Scientist: The target is the CinA C-terminal domain-containing protein from Gammaproteobacteria.

Target sequence: MTDSILNEAGLLAEKLAGLLIEKNKTLAVAESCTGGWLSKILTDLAGSSEWFLGGVVSYSNDSKQRLIHVNKKNLDQYGAVSQEVAEQMAEGVIEAFNSSISVSITGVAGPSGGTLEKPVGLVWFGLKASPYETYSIKKNFEGTRDQVRQQALLTALTLLVDHLSQ

Starting minibinder sequence: SNKDLAEVFGDSSGKDEGLKKFLAYDFGYEFFLEVLEAKLEKFQRRRIKKLEEEGKATEEEVQKVKEITKELKPIAIKKYFEHLKEKAKEHQ

Structure prediction before any mutation:
Amino acid sequence: MTDSILNEAGLLAEKLAGLLIEKNKTLAVAESCTGGWLSKILTDLAGSSEWFLGGVVSYSNDSKQRLIHVNKKNLDQYGAVSQEVAEQMAEGVIEAFNSSISVSITGVAGPSGGTLEKPVGLVWFGLKASPYETYSIKKNFEGTRDQVRQQALLTALTLLVDHLSQ
Amino acid sequence: SNKDLAEVFGDSSGKDEGLKKFLAYDFGYEFFLEVLEAKLEKFQRRRIKKLEEEGKATEEEVQKVKEITKELKPIAIKKYFEHLKEKAKEHQ
């Protein structure tokens, strides 16, 4: 149920805000297929300006290069929905905002645009938190375009909460 | 080998500095596995690409890289549980 996923995302965002405040950390996000929806959920919380420094909706390959310095070679070789690009998106956005932590989302939300190698529902996530190495995970979500995007929101928030909870 | 595992975690020196930094995230086991799988895929891809660039990407050499990659997973899992043991001692 899509409303249930968004309710869970809202609760996770509240928990995330508490952790960021407690640990005196700040957040920046890089979105692609989610179109700013993660940033919307985060800024729905009153007081979010204390810990949310901003986000980039890098929807085109050119914007990924120009705004958050994703390598053109990696885009050409691996495509926008890839481990290499997801990690670079997280690295680029943390540098652009000088935040404590960042998360990135790039994926194939559908209903079209999938291939055998990169099917609809494939989403890569990157996370960067200094001094640690950037890491990434992938998910293969089922459902409609909005269901894929909502599951991506939930995964990104879970990733951040898990990281900050130790 | 330990050198291969260090490379998986971004440490070409053969020391466990990259792995130690990664374990410092203190992930739950399932999340650790997901991140580990992504790192192993990257390791395998980089090794195979290097073989291709050097003109050495025979079927046999590619298979050796795949076998090394497969063997690294249980070694990394062992390191994860060793880390949990050490952390538990610090909290006693």

Colleague: All structures and outcomes here are computed rather than measured, with each effect judged by comparing predicted interfaces.

Scientist: What does E34I do to the starting binder?

Colleague: Predicted binding is reduced. E34, in the binder's helix 3, forms a salt bridge with target K139. Isoleucine has no charge to offer that lysine, which probably explains the loss, though the variant cannot be placed reliably on the target.

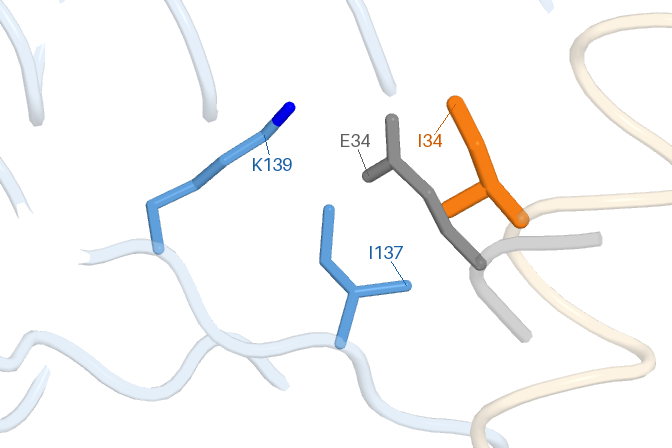
E34I near target I137 and K139, with the old side chain in gray, the new one in orange and target residues in blue. The close-ups each come from a single predicted structure, whose polar contacts are dashed; the text counts only contacts that most of the models share.

Scientist: How about A38Q, a turn further along that helix?

Colleague: It is expected to reduce affinity. Binder A38 rests against target W124 and makes a backbone hydrogen bond to target Q83. Glutamine may be too long for that space, but its contacts are uncertain.

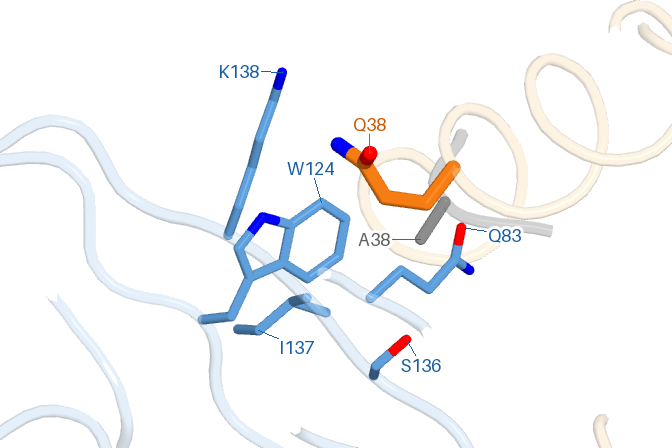
A38Q with target Q83, W124 and S136 to K138.

Scientist: What happens with Y29N and F31N together?

Colleague: The pair reduces predicted binding. Both are in helix 3, where Y29 has no consistent target contact and F31 lies against target Y135, I137 and L159. A short, polar asparagine may fail to cover that surface, but no dependable bound structure emerges, and neither mutation is tested alone.

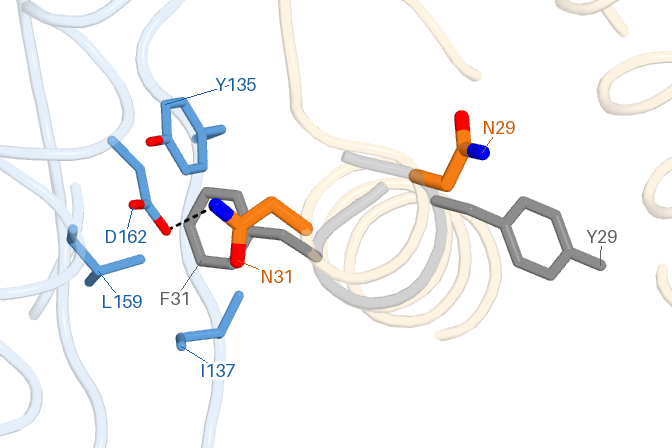
F31N and Y29N, shown with target Y135, I137, L159 and D162.

Scientist: And D26E with R45V?

Colleague: Predicted binding is reduced, so the start remains the working design. Binder D26, in a loop, touches target Q166, while R45 in helix 3 hydrogen-bonds to target Q83 and forms a salt bridge with target E84. Valine's side chain can do neither, making it a plausible cause. However, the new arrangement is unclear, and D26E may contribute.

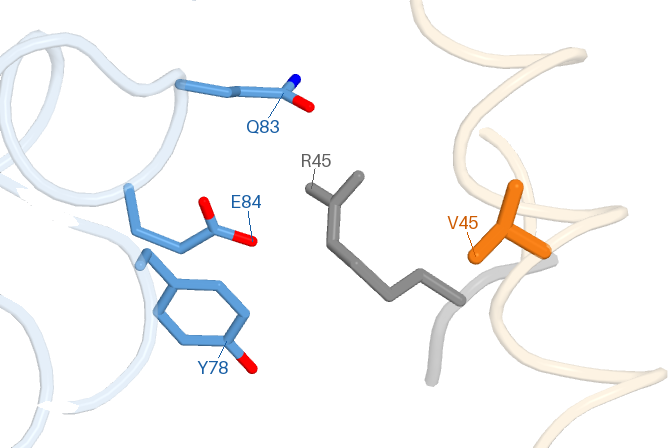
R45V beside target Y78, Q83 and E84.

Scientist: What comes of combining Y25Q and K42R?

Colleague: Predicted binding is improved, and this variant becomes the working design. In helix 2, Y25 contacts target Y132, Y135 and H163, whereas Q25 keeps only Y132. In helix 3, R42 retains the lysine's contact with target Q83 and its salt bridge to target E87. Arginine's broad charged group may suit that glutamate better, but the contacts neither explain the gain nor show which mutation supplies it.

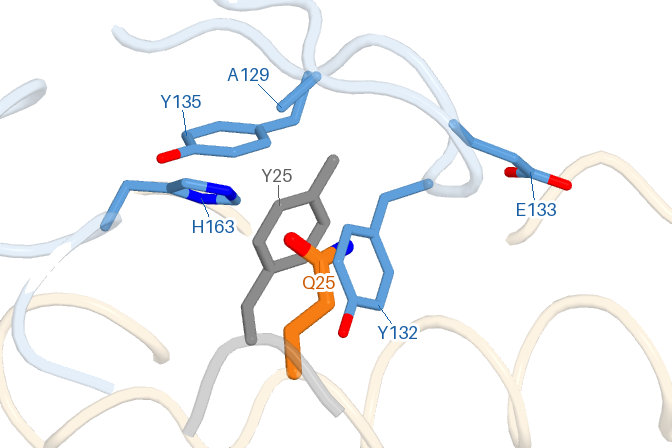
Y25Q among target A129, Y132, E133, Y135 and H163.

Scientist: How does A38W fare on that background?

Colleague: It is expected to reduce affinity sharply. Alanine fits close to target Q83 and W124, and tryptophan's bulky rings probably keep helix 3 from settling there. That is an inference, since the variant has no trustworthy placement.

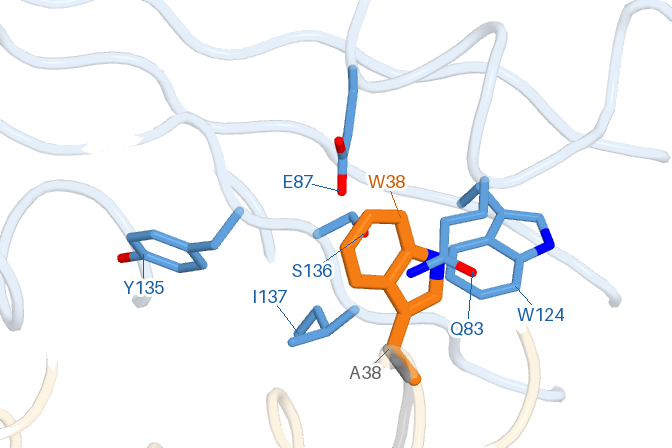
A38W overlaid on the earlier design's pose, with target residues including Q83, E87, W124 and Y135.

Scientist: What about F31I plus V35Q?

Colleague: Predicted binding is greatly reduced. In the working design, F31 meets target L159, and V35, also in helix 3, meets target Y135. Reshaping one hydrophobic side chain and making the other polar could loosen this patch. The new contacts are unresolved, and the two effects cannot be separated.

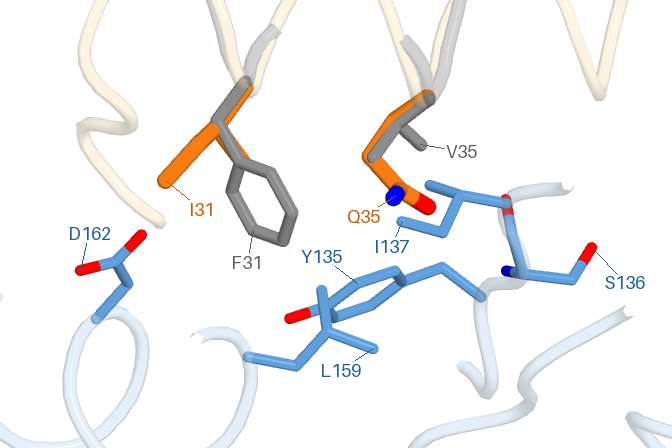
F31I and V35Q superimposed on the earlier design's pose, with target Y135 to I137, L159 and D162.

Scientist: Suppose the binder carries E34A and R42M?

Colleague: A large reduction in affinity is expected. E34 pairs with target K139 and R42 with target E87, and neutral replacements cannot keep those salt bridges. With no reliable complex to inspect, lost charge pairing is the likely reading. It agrees with E34I, although each mutation's share is unknown.

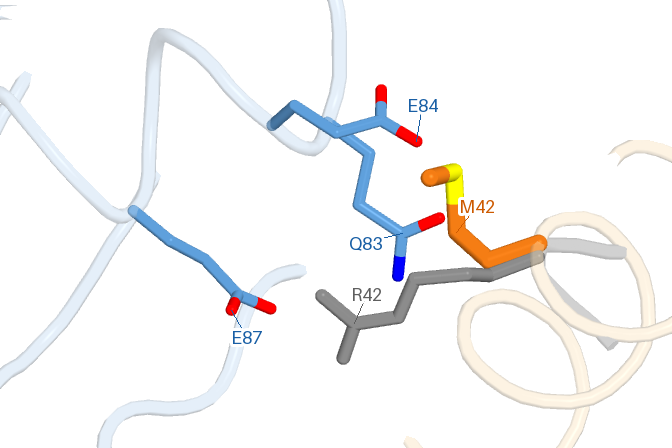
R42M laid onto the earlier design's pose, beside target Q83, E84 and E87.

Scientist: What is the effect of D26Q alone?

Colleague: Predicted binding is essentially unchanged, and the working design keeps D26. Either side chain only grazes target Q166, so the charge at this loop position seems to matter little.

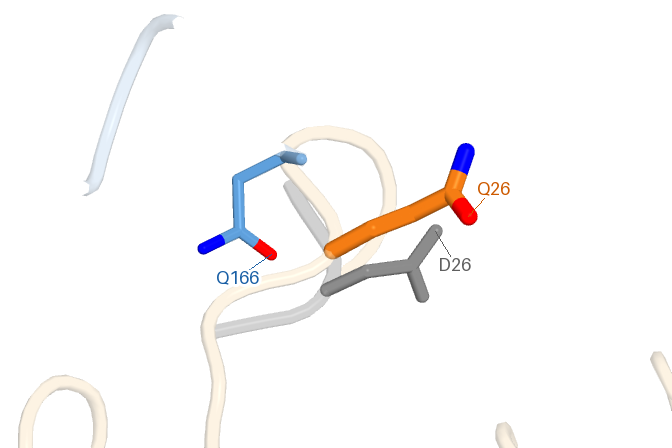
D26Q next to target Q166.

Scientist: And K39Y, in helix 3?

Colleague: That reduces predicted binding. K39 makes only light contact with target Q83. The tyrosine leans on target Y135 and hydrogen-bonds to the backbone of target T134 and Y135, while binder Q25 gains a hydrogen bond to target H163. These added contacts do not account for the result, so a richer-looking interface is no guarantee of a better prediction.

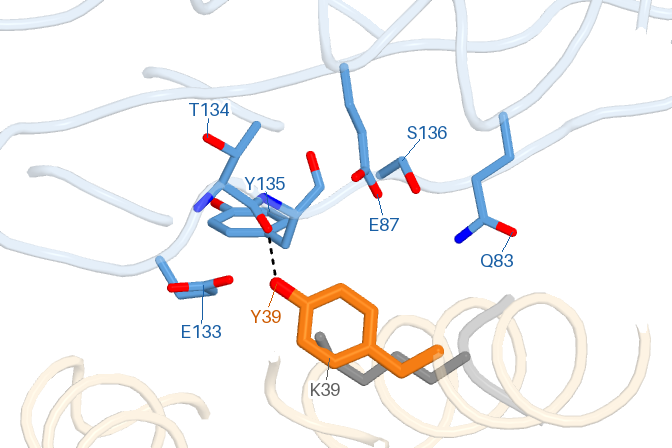
K39Y with target Q83, E87 and E133 to S136.

Scientist: Where do K21Y and R45H together lead?

Colleague: To strongly reduced predicted binding. K21, in helix 2, just skims target Y132 and E133, while R45 engages target Q83 and E84. Histidine is shorter than arginine and mostly neutral, so it probably gives up the salt bridge. The bound geometry is uncertain, though, and as with R45V, a second mutation prevents assigning the loss to position 45.

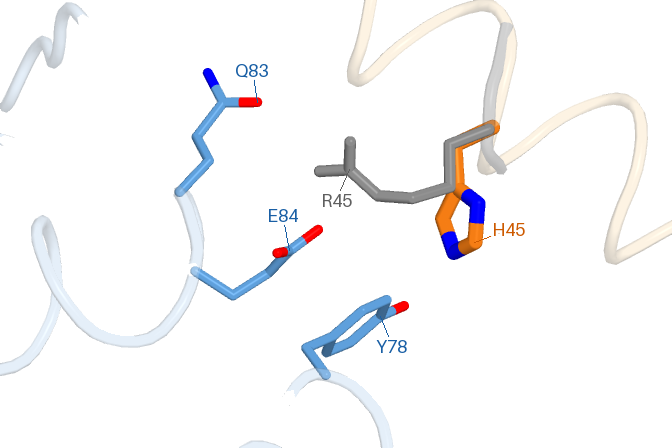
R45H near target Y78, Q83 and E84.

Scientist: What does the charge reversal K49E do?

Colleague: It is expected to enhance affinity, and it joins the working design. K49, further along helix 3, hardly reaches target Q77, whereas E49 sits against target Y78 and hydrogen-bonds to it. A carboxylate is a good acceptor for a tyrosine hydroxyl, which may help secure this end of the interface. In the starting design K49 also lies near target K73, so relief of charge repulsion could play a part.

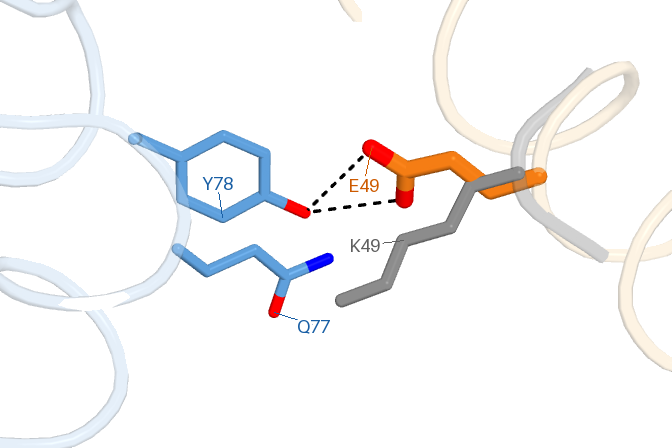
K49E alongside target Q77 and Y78.

Scientist: How does F31R compare with that design?

Colleague: Predicted binding is improved, so R31 is carried forward. F31 at this stage contacts target T158, L159 and D162. Arginine keeps the L159 contact and forms a salt bridge with D162, and binder E49 gains a hydrogen bond to target Q77. The gains apparently outweigh having the like charge of target K139 nearby. Arginine offers a long hydrocarbon stem with a charged tip, which asparagine and isoleucine in the earlier paired variants lack.

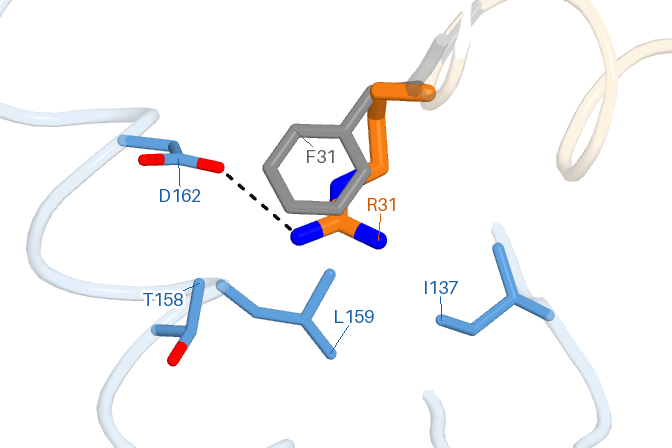
F31R with target I137, T158, L159 and D162.

Scientist: What about A38I?

Colleague: Affinity is expected to be reduced. Isoleucine contacts target Q83, W124 and K138, but alanine's backbone hydrogen bond to Q83 is gone. Taken with glutamine and tryptophan, this suggests that larger side chains here hinder the helix's close approach.

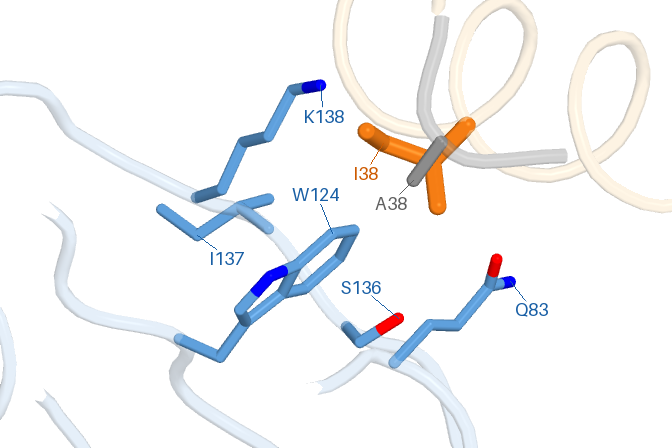
A38I amid target Q83, W124 and S136 to K138.

Scientist: And H91N, in helix 4?

Colleague: It leaves predicted binding about the same and is not kept. Neither histidine nor asparagine makes a lasting contact with the target, which fits the lack of effect.

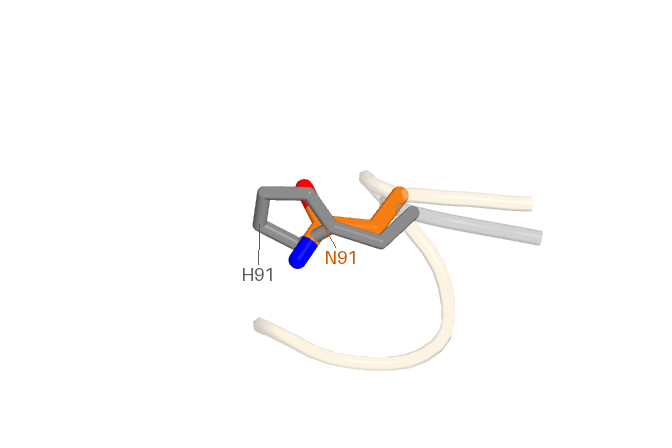
H91N on the binder, with no target residue near enough to draw.

Scientist: What does F9V do in helix 1?

Colleague: Predicted binding is effectively unchanged, so F9 stays. The phenylalanine merely brushes target E133, and valine loses that marginal contact at no evident cost.

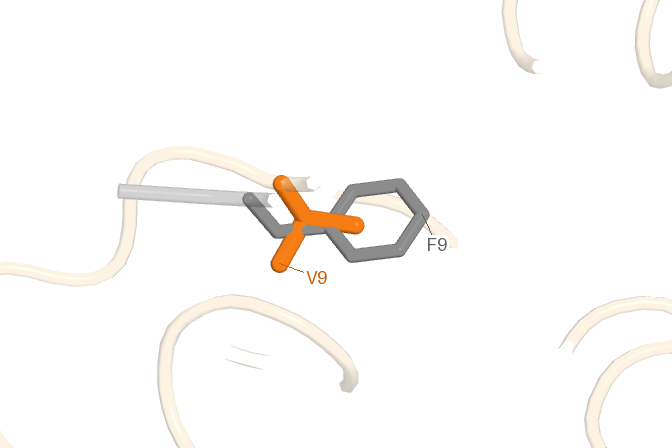
F9V on the binder, with no target residue within drawing range.

Scientist: Which design is best overall?

Colleague: The working design carrying Y25Q, F31R, K42R and K49E. Its predicted binding is greatly improved over the start, and its interface is modelled with confidence.

Final sequence: SNKDLAEVFGDSSGKDEGLKKFLAQDFGYERFLEVLEAKLERFQRRRIEKLEEEGKATEEEVQKVKEITKELKPIAIKKYFEHLKEKAKEHQ

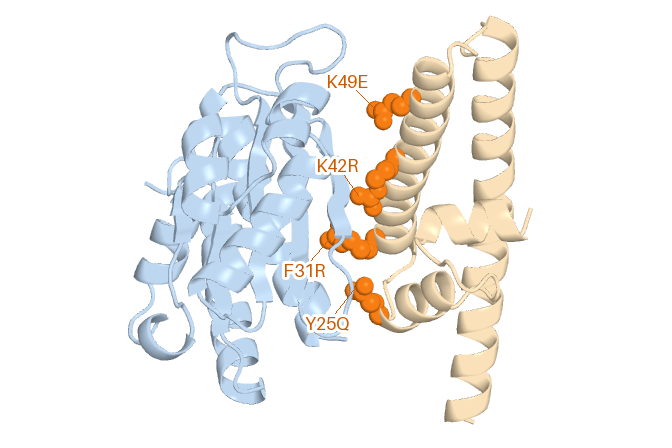
The whole final complex, with the target in pale blue, the binder in pale orange and side chains that differ from the start as orange spheres.

Scientist: So what does this target want from a binder?

Colleague: The predictions favor an interface carried by helix 3, with charges that complement the target's. Acidic binder residues E34 and E41 face target K139 and K138, respectively, while binder arginines 31, 42 and 45 pair with target D162, E87 and E84. At binder position 49, they favor a glutamate that accepts hydrogen bonds from target Q77 and Y78. Single mutations support the choices at 31, 34 and 49. The case for 42 and 45 rests on paired mutations, and that for 41 on modelled contacts alone.

Between these charges, the predictions favor a small alanine at binder position 38, close to target Q83 and W124. The best design also keeps hydrophobic F27 and V35 against target Y135, and has Q25 beside target Y132. Binder positions 9, 26 and 91 tolerate the single mutations tried. The changes to avoid, by these predictions, are enlarging residue 38, placing tyrosine at 39, combining F31I with a polar glutamine at 35, and neutralizing the side chains that form the helix's salt bridges.